# Design review: an antibody Fv against urease subunit beta

The surface covered by this binder lies on urease subunit beta from Prochlorococcus marinus. It consists mostly of short helices and loops, where lysines and other charged residues mix with phenylalanines and leucines.

Target sequence: MSYLIPGELIPEDGFIELNKGRETTTLKVANTSDRPIQIGSHYHFFESNKGLEFDRKKSLGKRLDIPAGTAIRFEPGDQREVNLVPYAGDRKIFGFNGLINNSLQQ

Starting Fv: VH: EVQLVESGGGLVQPGGSLRLSCAASGFTFSKYFMNWVRQAPGKGLEWVSWIENGDGPTYYADSVKGRFTISRDNAKNSLSLQMNSLRDEDTAVYYCARDTELSERSPIDVWGQGTTVTVSS VL: DIQMTQSPSSVSASVGDRVTITCRASQGINKNLAWYQQKPGKAPKFLIYAASKLHSGVPSRFSGSGSGTDFTLTISSLQPEDFATYYCLQYHELPETFGGGTKVEIK

Predicted starting complex, target first:
Amino acid sequence: MSYLIPGELIPEDGFIELNKGRETTTLKVANTSDRPIQIGSHYHFFESNKGLEFDRKKSLGKRLDIPAGTAIRFEPGDQREVNLVPYAGDRKIFGFNGLINNSLQQ
Amino acid sequence: EVQLVESGGGLVQPGGSLRLSCAASGFTFSKYFMNWVRQAPGKGLEWVSWIENGDGPTYYADSVKGRFTISRDNAKNSLSLQMNSLRDEDTAVYYCARDTELSERSPIDVWGQGTTVTVSS
Amino acid sequence: DIQMTQSPSSVSASVGDRVTITCRASQGINKNLAWYQQKPGKAPKFLIYAASKLHSGVPSRFSGSGSGTDFTLTISSLQPEDFATYYCLQYHELPETFGGGTKVEIK
């Protein structure tokens, strides 16, 4: 690891590894409905169609760990594992109090 | 030994505020989701609030939404519940509770002994 | 929200009796159901998760069954120390909800 300029910190590999090592959550997701369900890369997974069965509690404040602009399609009867990541920066908005995080209480 | 110890309960007038604390020990606090559960005198258990293992999302029962705020300090192994605009119906024993890692889904597995909040004129 | 209806509200039984407690969910929760025991003046104690799996240290006289909406807790041979109130909890979705409790009294 090396410093290029006084006061500048650009850690080689270690900084990148810390970002890539950011905590992910793996969930088993089943489409128990009779219709296909598609969830985009930026969608708040906690709010996904209730035809998807999974541990929703672990998905609060998270999105699919897939490339931006892509999606996962769950056919009727599918069961598969997905990886979730927290919203960067946006997690603080979700985590402040129940007033913002009440989408499932409607 | 896994242990949760609540504190901060007491007598308060309606409209008042209290802050409950829960000290955790015997496990890696920062890896567990945490809950508050309450029990009014002579009544059943009522789930109150939940917080993710980081500084992330929270969730509240409708009965306390907008008045209570759950928070945690992972560096101090502590969970807190800020209770504002207290009402008579908030009178209860308040339990700090930990979710398990033993299941694909996480029920509560460890409870503190509780701290009593009395809201009375 | 998922409502949990627990029955009976109380039962009086003798040592050695088989006691059965039921919980019904207002919608399907698969096996995401836990059971707790609470003695007077004490915090709840974790007994069973995933409808039927005993937590470590729980006596084998306790068993759970069920899936979907209908669940039972059975004490195969009631002991004096089993005097307590029993609660079910659904942890299928937030908010998590408890049943109303079943008080087991020993004659």

All structures and binding effects described here were computed, and none was measured. Numbering is sequential along each chain and follows no antibody scheme. Binder residues are marked VH or VL. A script chose the mutations, building each variant on the best design so far, the current lead.

## 1. VH Pro57Asn/Arg105Lys/Ser106Asn with VL His92Phe

These mutations spanned CDR-H2, H3 and L3 of a starting design whose placement was too uncertain to assign contacts. For this variant, predicted binding improved, and it became the current lead.

VH Asn57 lay against target Leu60 and hydrogen-bonded to its backbone. VH Lys105 formed a salt bridge with target Glu53, bonded to the Phe54 backbone and rested on Phe54 and Asp55. VL Phe92 met target Lys50 and Arg56, while VH Asn106 grazed target Lys57. Bonds to the target backbone may have fixed the Fv's position, but no mutation could be credited individually.

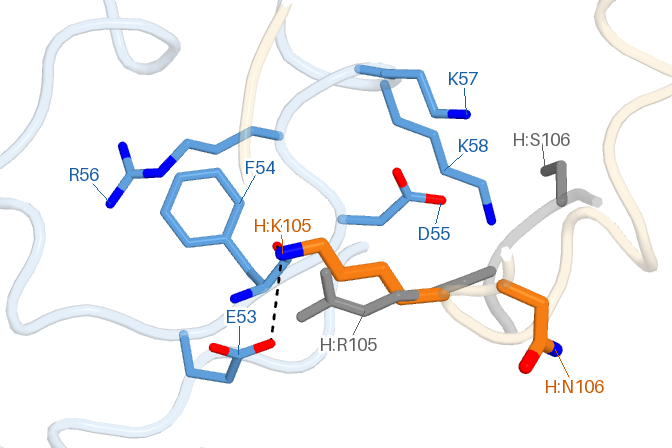
VH Arg105Lys/Ser106Asn, with old side chains gray, new ones orange and target Glu53 through Lys58 blue. Here and below, any dashes link polar atoms that lie close in one sampled model; the text counts only contacts that most of the models share.

## 2. VH Glu52Asp

VH Glu52, in CDR-H2, had formed a salt bridge with target Lys62. Shortening it left predicted affinity about the same, and the lead was kept. VH Asp52 made no lasting contact, but the Fv shifted, pairing VH Asp55 with target Lys62 and VH Glu104 with target Lys28. These bridges may have compensated.

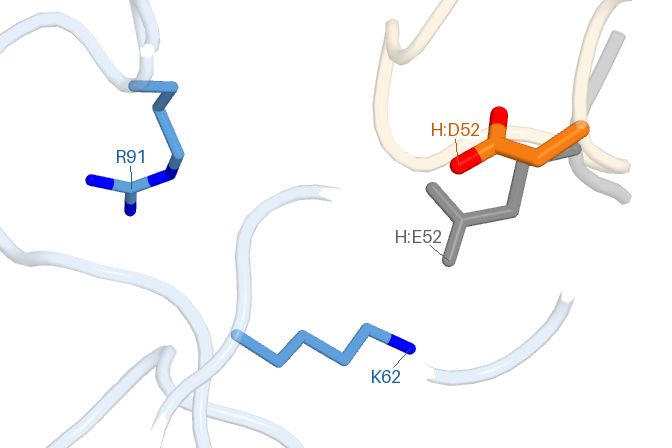
VH Glu52Asp with target Lys62 and Arg91.

## 3. VH Asn57Lys

VH Asn57 had bonded to the backbone of target Leu60. Given lysine there, the binder was predicted to bind far worse, and the mutation was dropped. No reliable placement emerged. A long, positive side chain presumably could not reproduce the compact amide's bond, especially near target Lys62.

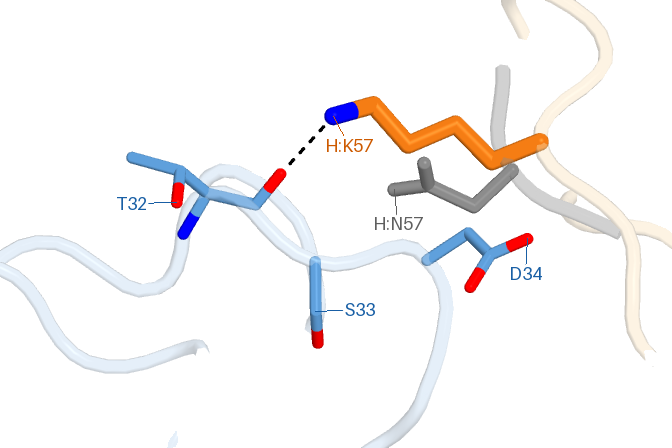
VH Asn57Lys with target Thr32, Ser33 and Asp34, the old binder overlaid on the new pose.

## 4. VH Asp55Glu/Asn106Ser with VL Asn30Ser

VH Asp55 and Asn106 had brushed target Arg91 and Lys57 respectively, and VL Asn30, in CDR-L1, had hydrogen-bonded to target Glu53. Modelled binding persisted largely unchanged, so the lead stayed.

In a shifted pose, VH Glu55 paired with target Lys20 but approached the like-charged Glu23. VH Ser106 bonded to target Asp55 and Lys57, and VH Thr58 to target Asn102 and Ser103. VL Ser30 lacked the hydrogen bond, and VL Phe92 left target Lys50. Gains and losses apparently cancelled.

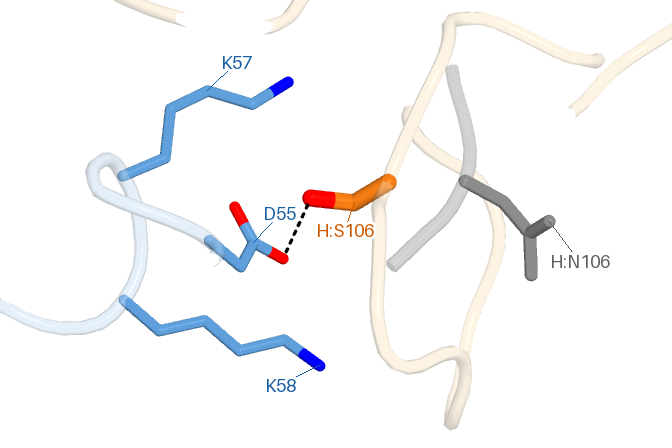
VH Asn106Ser, overlaid on the new pose, with target Asp55, Lys57 and Lys58.

## 5. VH Glu52Asp/Ser103Ala/Asn106Asp with VL Asn30Ser

VH Glu52 had paired with target Lys62, VH Ser103 and Asn106 had skimmed target Lys58 and Lys57, and VL Asn30 had bonded to target Glu53. The changes decreased predicted affinity and were discarded. The pose was uncertain, though an acid at VH 106 could have repelled nearby target Asp55.

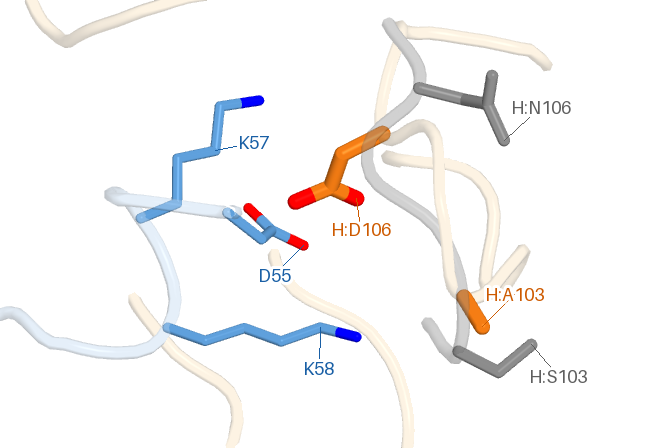
VH Ser103Ala/Asn106Asp with target Asp55, Lys57 and Lys58.

## 6. VH Asp55Glu/Asn57Leu with VL Asn30Ser

VH Asp55 had grazed target Arg91, while VH Asn57 and VL Asn30 had bonded to target Leu60 and Glu53. With these mutations, the Fv was expected to bind far worse than the lead and had no dependable pose. The other two mutations had been tolerated in variant 4, so suspicion fell on leucine, whose side chain cannot hydrogen-bond.

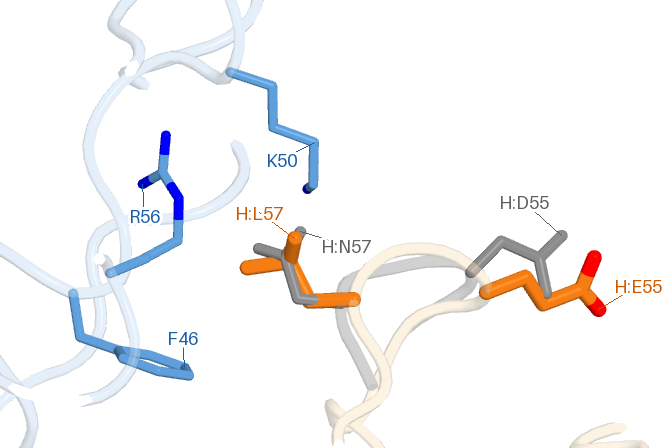
VH Asp55Glu/Asn57Leu, overlaid on the new pose, with target Phe46, Lys50 and Arg56.

## 7. VH Glu52Trp/Tyr59Ile/Lys105His with VL Asn30Asp

VH Glu52 had engaged target Lys62, and VH Tyr59 had covered target Phe46 and Leu60. VH Lys105 and VL Asn30 had shared target Glu53. For this variant, computed binding deteriorated sharply, and the lead stood. Contacts could not be assigned, but removing two salt bridges and placing an acid beside target Glu53 were plausible costs.

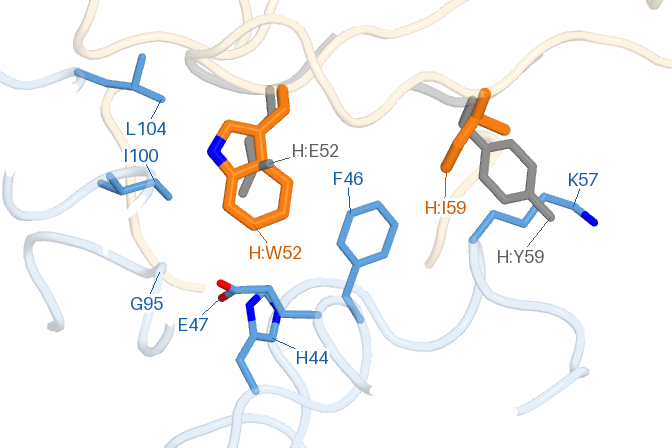
VH Glu52Trp/Tyr59Ile, overlaid on the new pose, with target residues including His44, Phe46 and Lys57.

## 8. VH Asn53Asp/Asn57Lys with VL Asn32Ser

VH Asn53 had lacked a regular partner, whereas VH Asn57 and VL Asn32 had bonded to target Leu60 and Glu53. The changes greatly decreased predicted affinity and were not kept. No clear pose formed. VH Asn57Lys had caused a similar predicted loss alone and may have sufficed here.

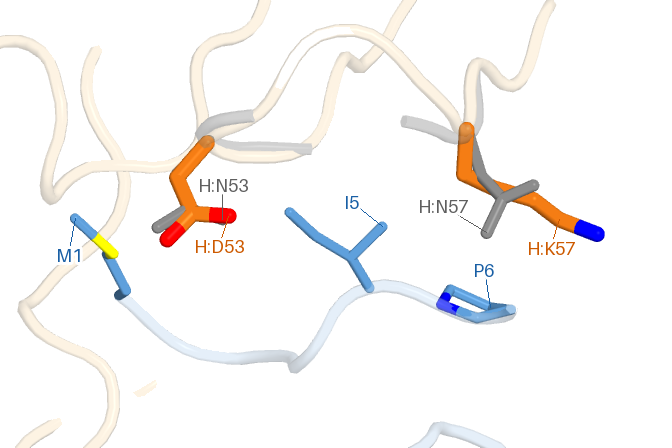
VH Asn53Asp/Asn57Lys, overlaid on the new pose, with target Met1, Ile5 and Pro6.

## 9. VH Glu104Lys

VH Glu104, in CDR-H3, had made only glancing contact with target Asp55 and Lys58. With that charge reversed, the binder was predicted to bind far worse, and the lead was retained. The Fv could not be placed reliably. The slight original contacts did not explain this, though repulsion from the lysine-rich site might.

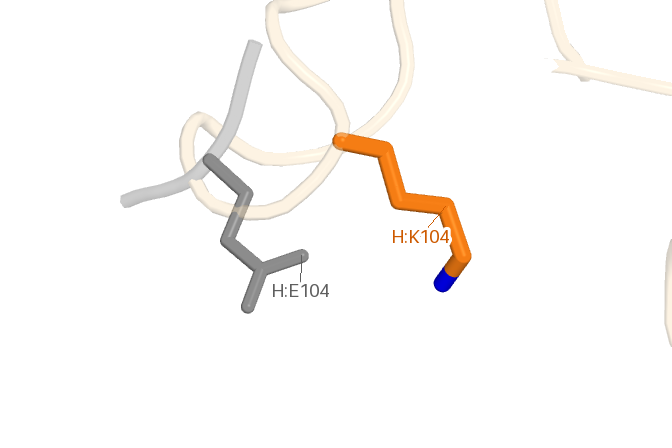
VH Glu104Lys, overlaid on the new pose, with no target residue close enough to draw.

## 10. VH Asn53Asp/Ser103Ala with VL Glu96Asp

VL Glu96, in CDR-L3, had lain against target Lys57 in a salt bridge. VH Ser103 had brushed target Lys58, and VH Asn53 had no stable contact. Modelled binding weakened, and the variant was set aside. Its pose was unresolved, but the shorter VL Asp96 may have reached the lysine less well.

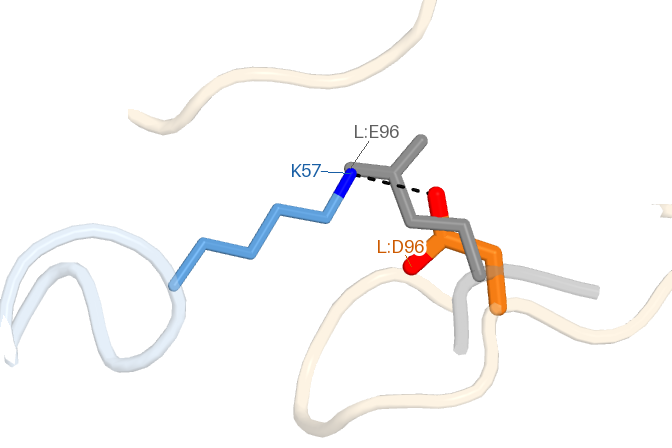
VL Glu96Asp with target Lys57.

## 11. VH Trp50Asp/Tyr59Met with VL Asn32Arg

VH Trp50 had rested on target Lys57 and Leu60, and VH Tyr59 on target Phe46 and Leu60. VL Asn32 had bonded to target Glu53. Replacing them cut predicted affinity far below the lead's and left no trustworthy pose. Losing two aromatic rings plausibly uncovered the target's hydrophobic patch, although the arginine could also have contributed.

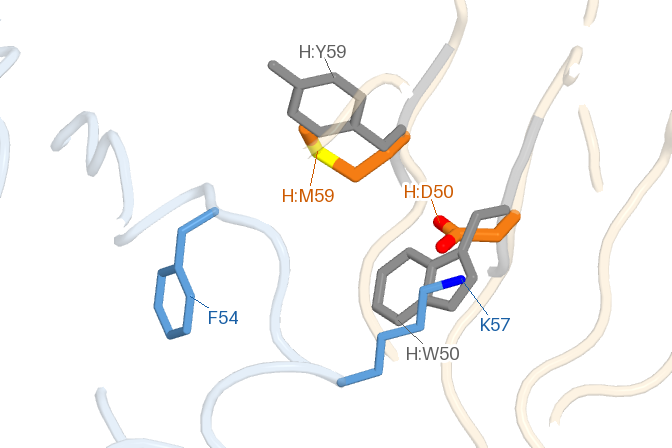
VH Trp50Asp/Tyr59Met, overlaid on the new pose, with target Phe54 and Lys57.

## 12. VH Asn57Ile with VL Asn30Ser/Glu93Leu

The two asparagines had bonded to target Leu60 and Glu53, and VL Glu93 had paired with target Lys50. Given these mutations, the Fv was predicted to bind worse, so the lead remained. The variant's placement was doubtful, as after every earlier replacement of VH Asn57, which again suggested a role for that residue's hydrogen bond.

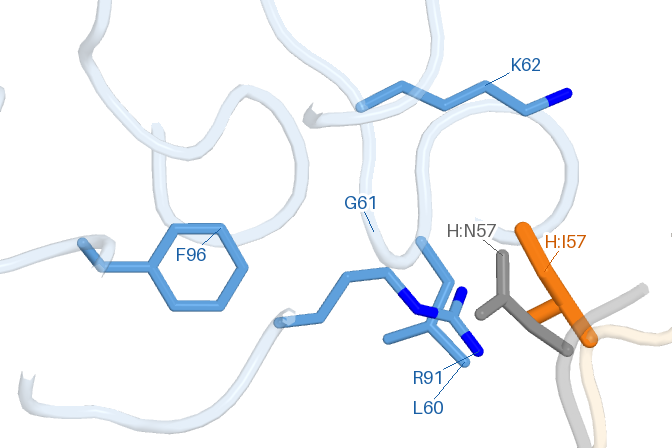
VH Asn57Ile with target Leu60, Gly61, Lys62, Arg91 and Phe96.

## 13. VH Glu52Asp/Lys105Ile with VL Asn32Asp/Phe92His

VH Glu52 had paired with target Lys62, VH Lys105 and VL Asn32 had held target Glu53, and VL Phe92 had leaned on target Lys50 and Arg56. Computed binding deteriorated greatly, and the variant was dropped without a credible pose. Target Glu53 would have lost a positive partner and gained a negative neighbor, a likely penalty.

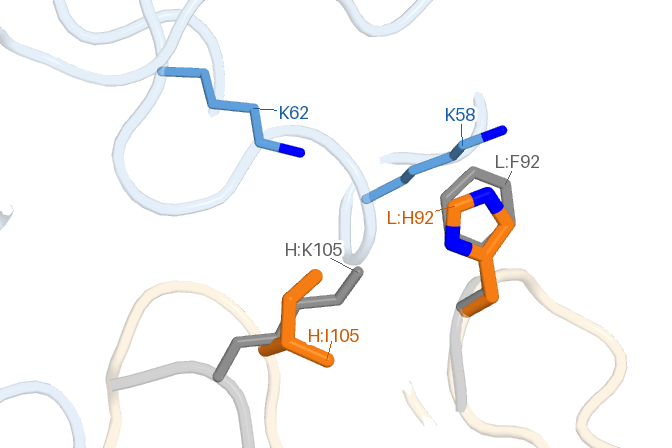
VH Lys105Ile and VL Phe92His, overlaid on the new pose, with target Lys58 and Lys62.

## 14. VH Glu52Asp/Asn53Asp/Ser103Ala with VL Asn30Ser

VH Glu52 and VL Asn30 had engaged target Lys62 and Glu53, VH Ser103 had grazed target Lys58, and VH Asn53 had no consistent partner. The changes lowered predicted affinity and were rejected.

As the Fv shifted, VH Asp55 took over target Lys62 and bonded to Lys92, but neared the acidic Glu23. VL Ser30 still bonded to target Glu53. However, VH Lys105 lost its salt bridge and VL Phe92 left target Lys50, which may have tipped the balance.

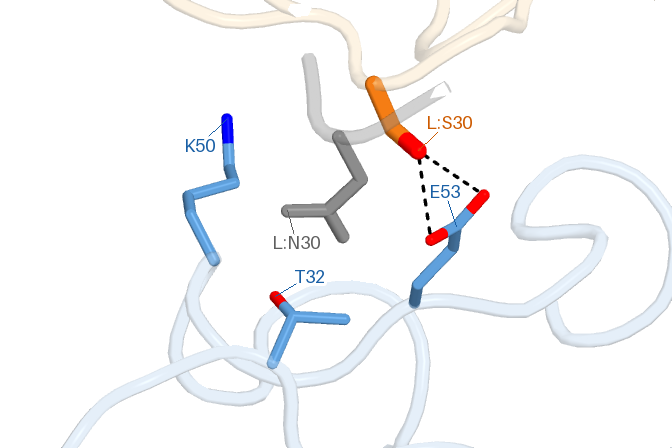
VL Asn30Ser with target Thr32, Lys50 and Glu53.

## 15. VH Trp50Tyr/Asn106Trp with VL Asn30Ile/Phe92Gln

VH Trp50 had covered target Lys57 and Leu60, with VH Asn106 just reaching that lysine. VL Asn30 had bonded to target Glu53, and VL Phe92 had met target Lys50 and Arg56. So mutated, the binder was expected to bind far worse than the lead. No firm pose emerged, and reduced aromatic contact was one possible cause.

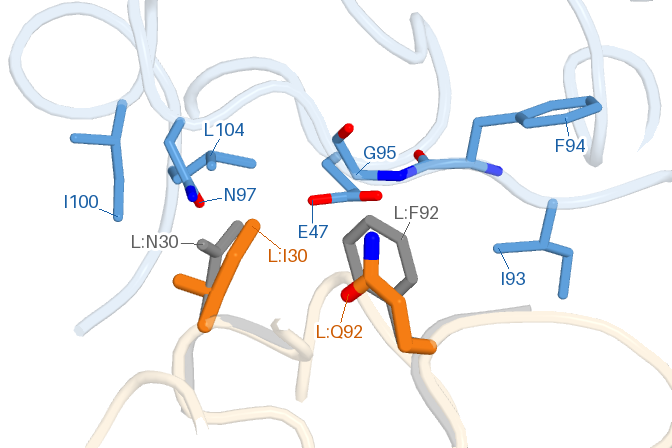
VL Asn30Ile/Phe92Gln, overlaid on the new pose, with target residues including Glu47, Phe94 and Ile100.

## 16. VL Glu93Thr

VL Glu93, in CDR-L3, had formed a salt bridge with target Lys50. For this variant, predicted binding improved, and it became the current lead. VL Thr93 only brushed target Phe46, Lys50 and Arg56, so contacts did not explain the gain. Perhaps the bridge had not repaid the cost of drawing glutamate out of water.

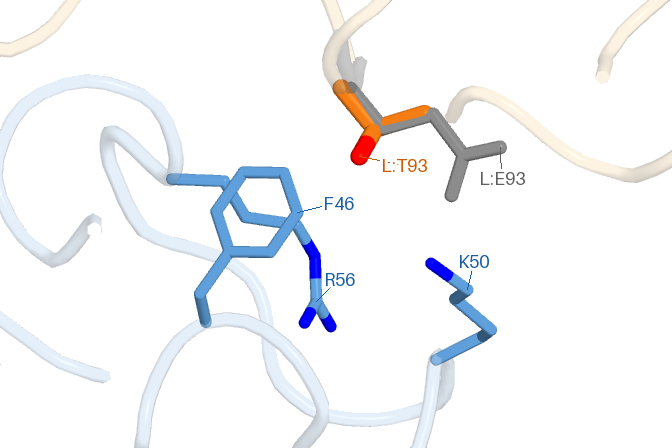
VL Glu93Thr with target Phe46, Lys50 and Arg56.

## 17. VH Trp50Val/Glu52Ile/Asp99Gln

VH Trp50 had lain against target Lys57 and Leu60, while VH Glu52 and Asp99 had bridged to target Lys62 and Lys57. The changes steeply decreased predicted affinity and were discarded. Placement was unreliable, possibly because target Lys57 lost both an aromatic cover and a countercharge.

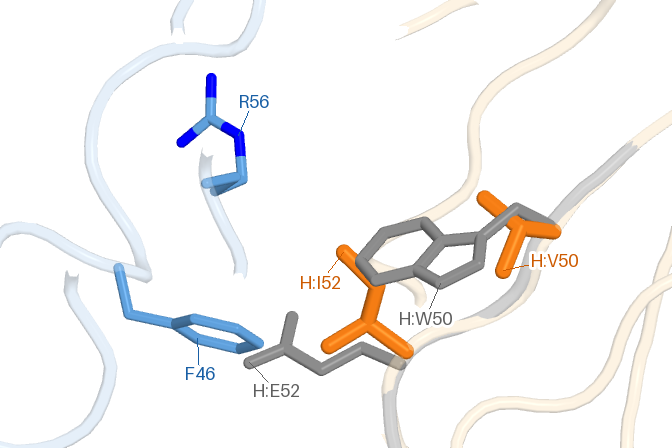
VH Trp50Val/Glu52Ile, overlaid on the new pose, with target Phe46 and Arg56.

## 18. VH Asn106Trp

In the current lead, VH Asn106 had hydrogen-bonded to target Asp55 and, through its own backbone, to Lys57. Given tryptophan, the binder was predicted to bind about as well, and the lead was unchanged.

VH Trp106 merely skimmed target Lys57. VH Phe33, VH Tyr59 and VL Phe92 lost contact with target Lys57, Leu60 and Arg56 respectively, while VH Asn57, Tyr59 and Tyr60 reached target Phe94, Ser103 and Gln105. The exchange appeared roughly even.

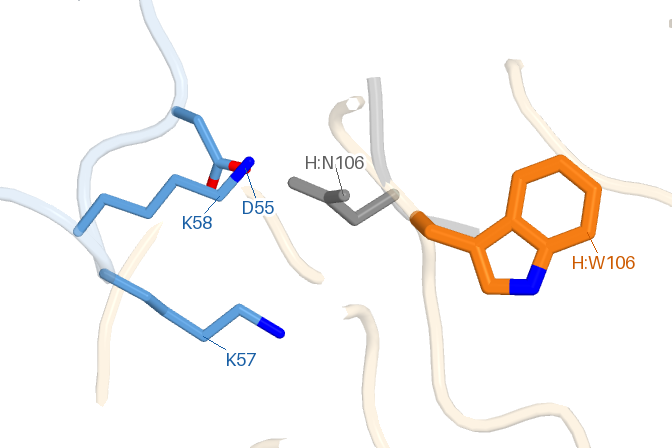
VH Asn106Trp with target Asp55, Lys57 and Lys58.

## 19. VH Asp55Glu/Pro107Val with VL Asn30Ser

VH Asp55 had sat near the like-charged target Glu23, VH Pro107 had made no lasting contact, and VL Asn30 had bonded to target Glu53. Modelled binding improved, making this variant the current lead.

VH Glu55 had no steady partner, VH Val107 grazed target Lys57, and VL Ser30 kept the hydrogen bond. VH Lys105 and the VH Asn106 backbone gained contacts with target Asp55. Relieved repulsion or a better-seated CDR-H3 might have helped, but none of these mutations was tested alone.

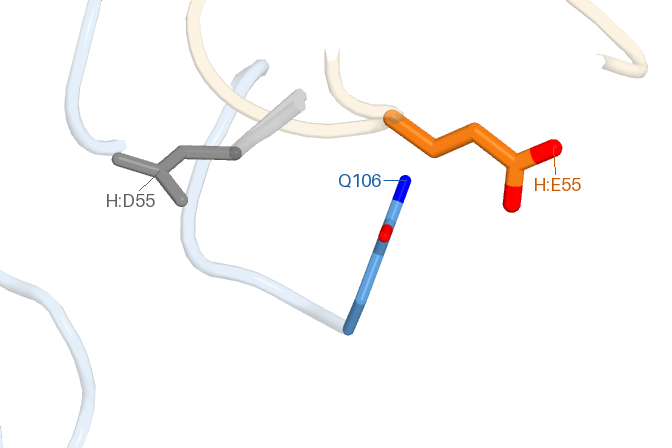
VH Asp55Glu, overlaid on the new pose, with target Gln106.

## The resulting design and what the target wants

Variant 19 was the best overall, carrying VH Asp55Glu/Pro57Asn/Arg105Lys/Ser106Asn/Pro107Val and VL Asn30Ser/His92Phe/Glu93Thr. It was predicted to bind far better than the start, with moderate confidence in the modelled interface.

Final Fv: VH: EVQLVESGGGLVQPGGSLRLSCAASGFTFSKYFMNWVRQAPGKGLEWVSWIENGEGNTYYADSVKGRFTISRDNAKNSLSLQMNSLRDEDTAVYYCARDTELSEKNVIDVWGQGTTVTVSS VL: DIQMTQSPSSVSASVGDRVTITCRASQGISKNLAWYQQKPGKAPKFLIYAASKLHSGVPSRFSGSGSGTDFTLTISSLQPEDFATYYCLQYFTLPETFGGGTKVEIK

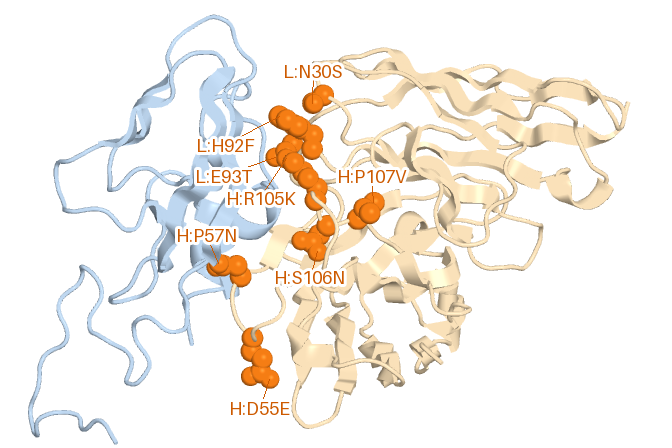
The final complex, with the target pale blue, the binder pale orange and side chains that differ from the start as orange spheres.

The predictions favored aromatic cover over the target's hydrophobic patch, with complementary charges around it. VH Trp50 and Tyr59 together covered target Phe46, Leu60 and Leu99, and VL Phe92 lay against target Lys50 and Arg56. Target Lys57 was enclosed by VH Phe33, VH Trp50 and VL Leu94, its charge met by the acids VH Asp99 and VL Glu96. Target Glu53 took a positive partner, VH Lys105, and neutral hydrogen-bond donors at VL 30 and 32. These preferences rested on modelled contacts and combined mutations.

Single mutations gave firmer guidance. They favored the compact amide over lysine at VH 57, facing the target Leu60 backbone, along with glutamate over lysine at VH 104 and threonine over glutamate at VL 93. VH 106 tolerated a large neutral residue, and VH 52 tolerated shortening when another acid reached target Lys62.

On these predictions, the changes to avoid were replacing VH Asn57 or Lys105, reversing the charge at VH 104, stripping the aromatic contacts, weakening the acids around target Lys57, and placing new acids beside target Glu53.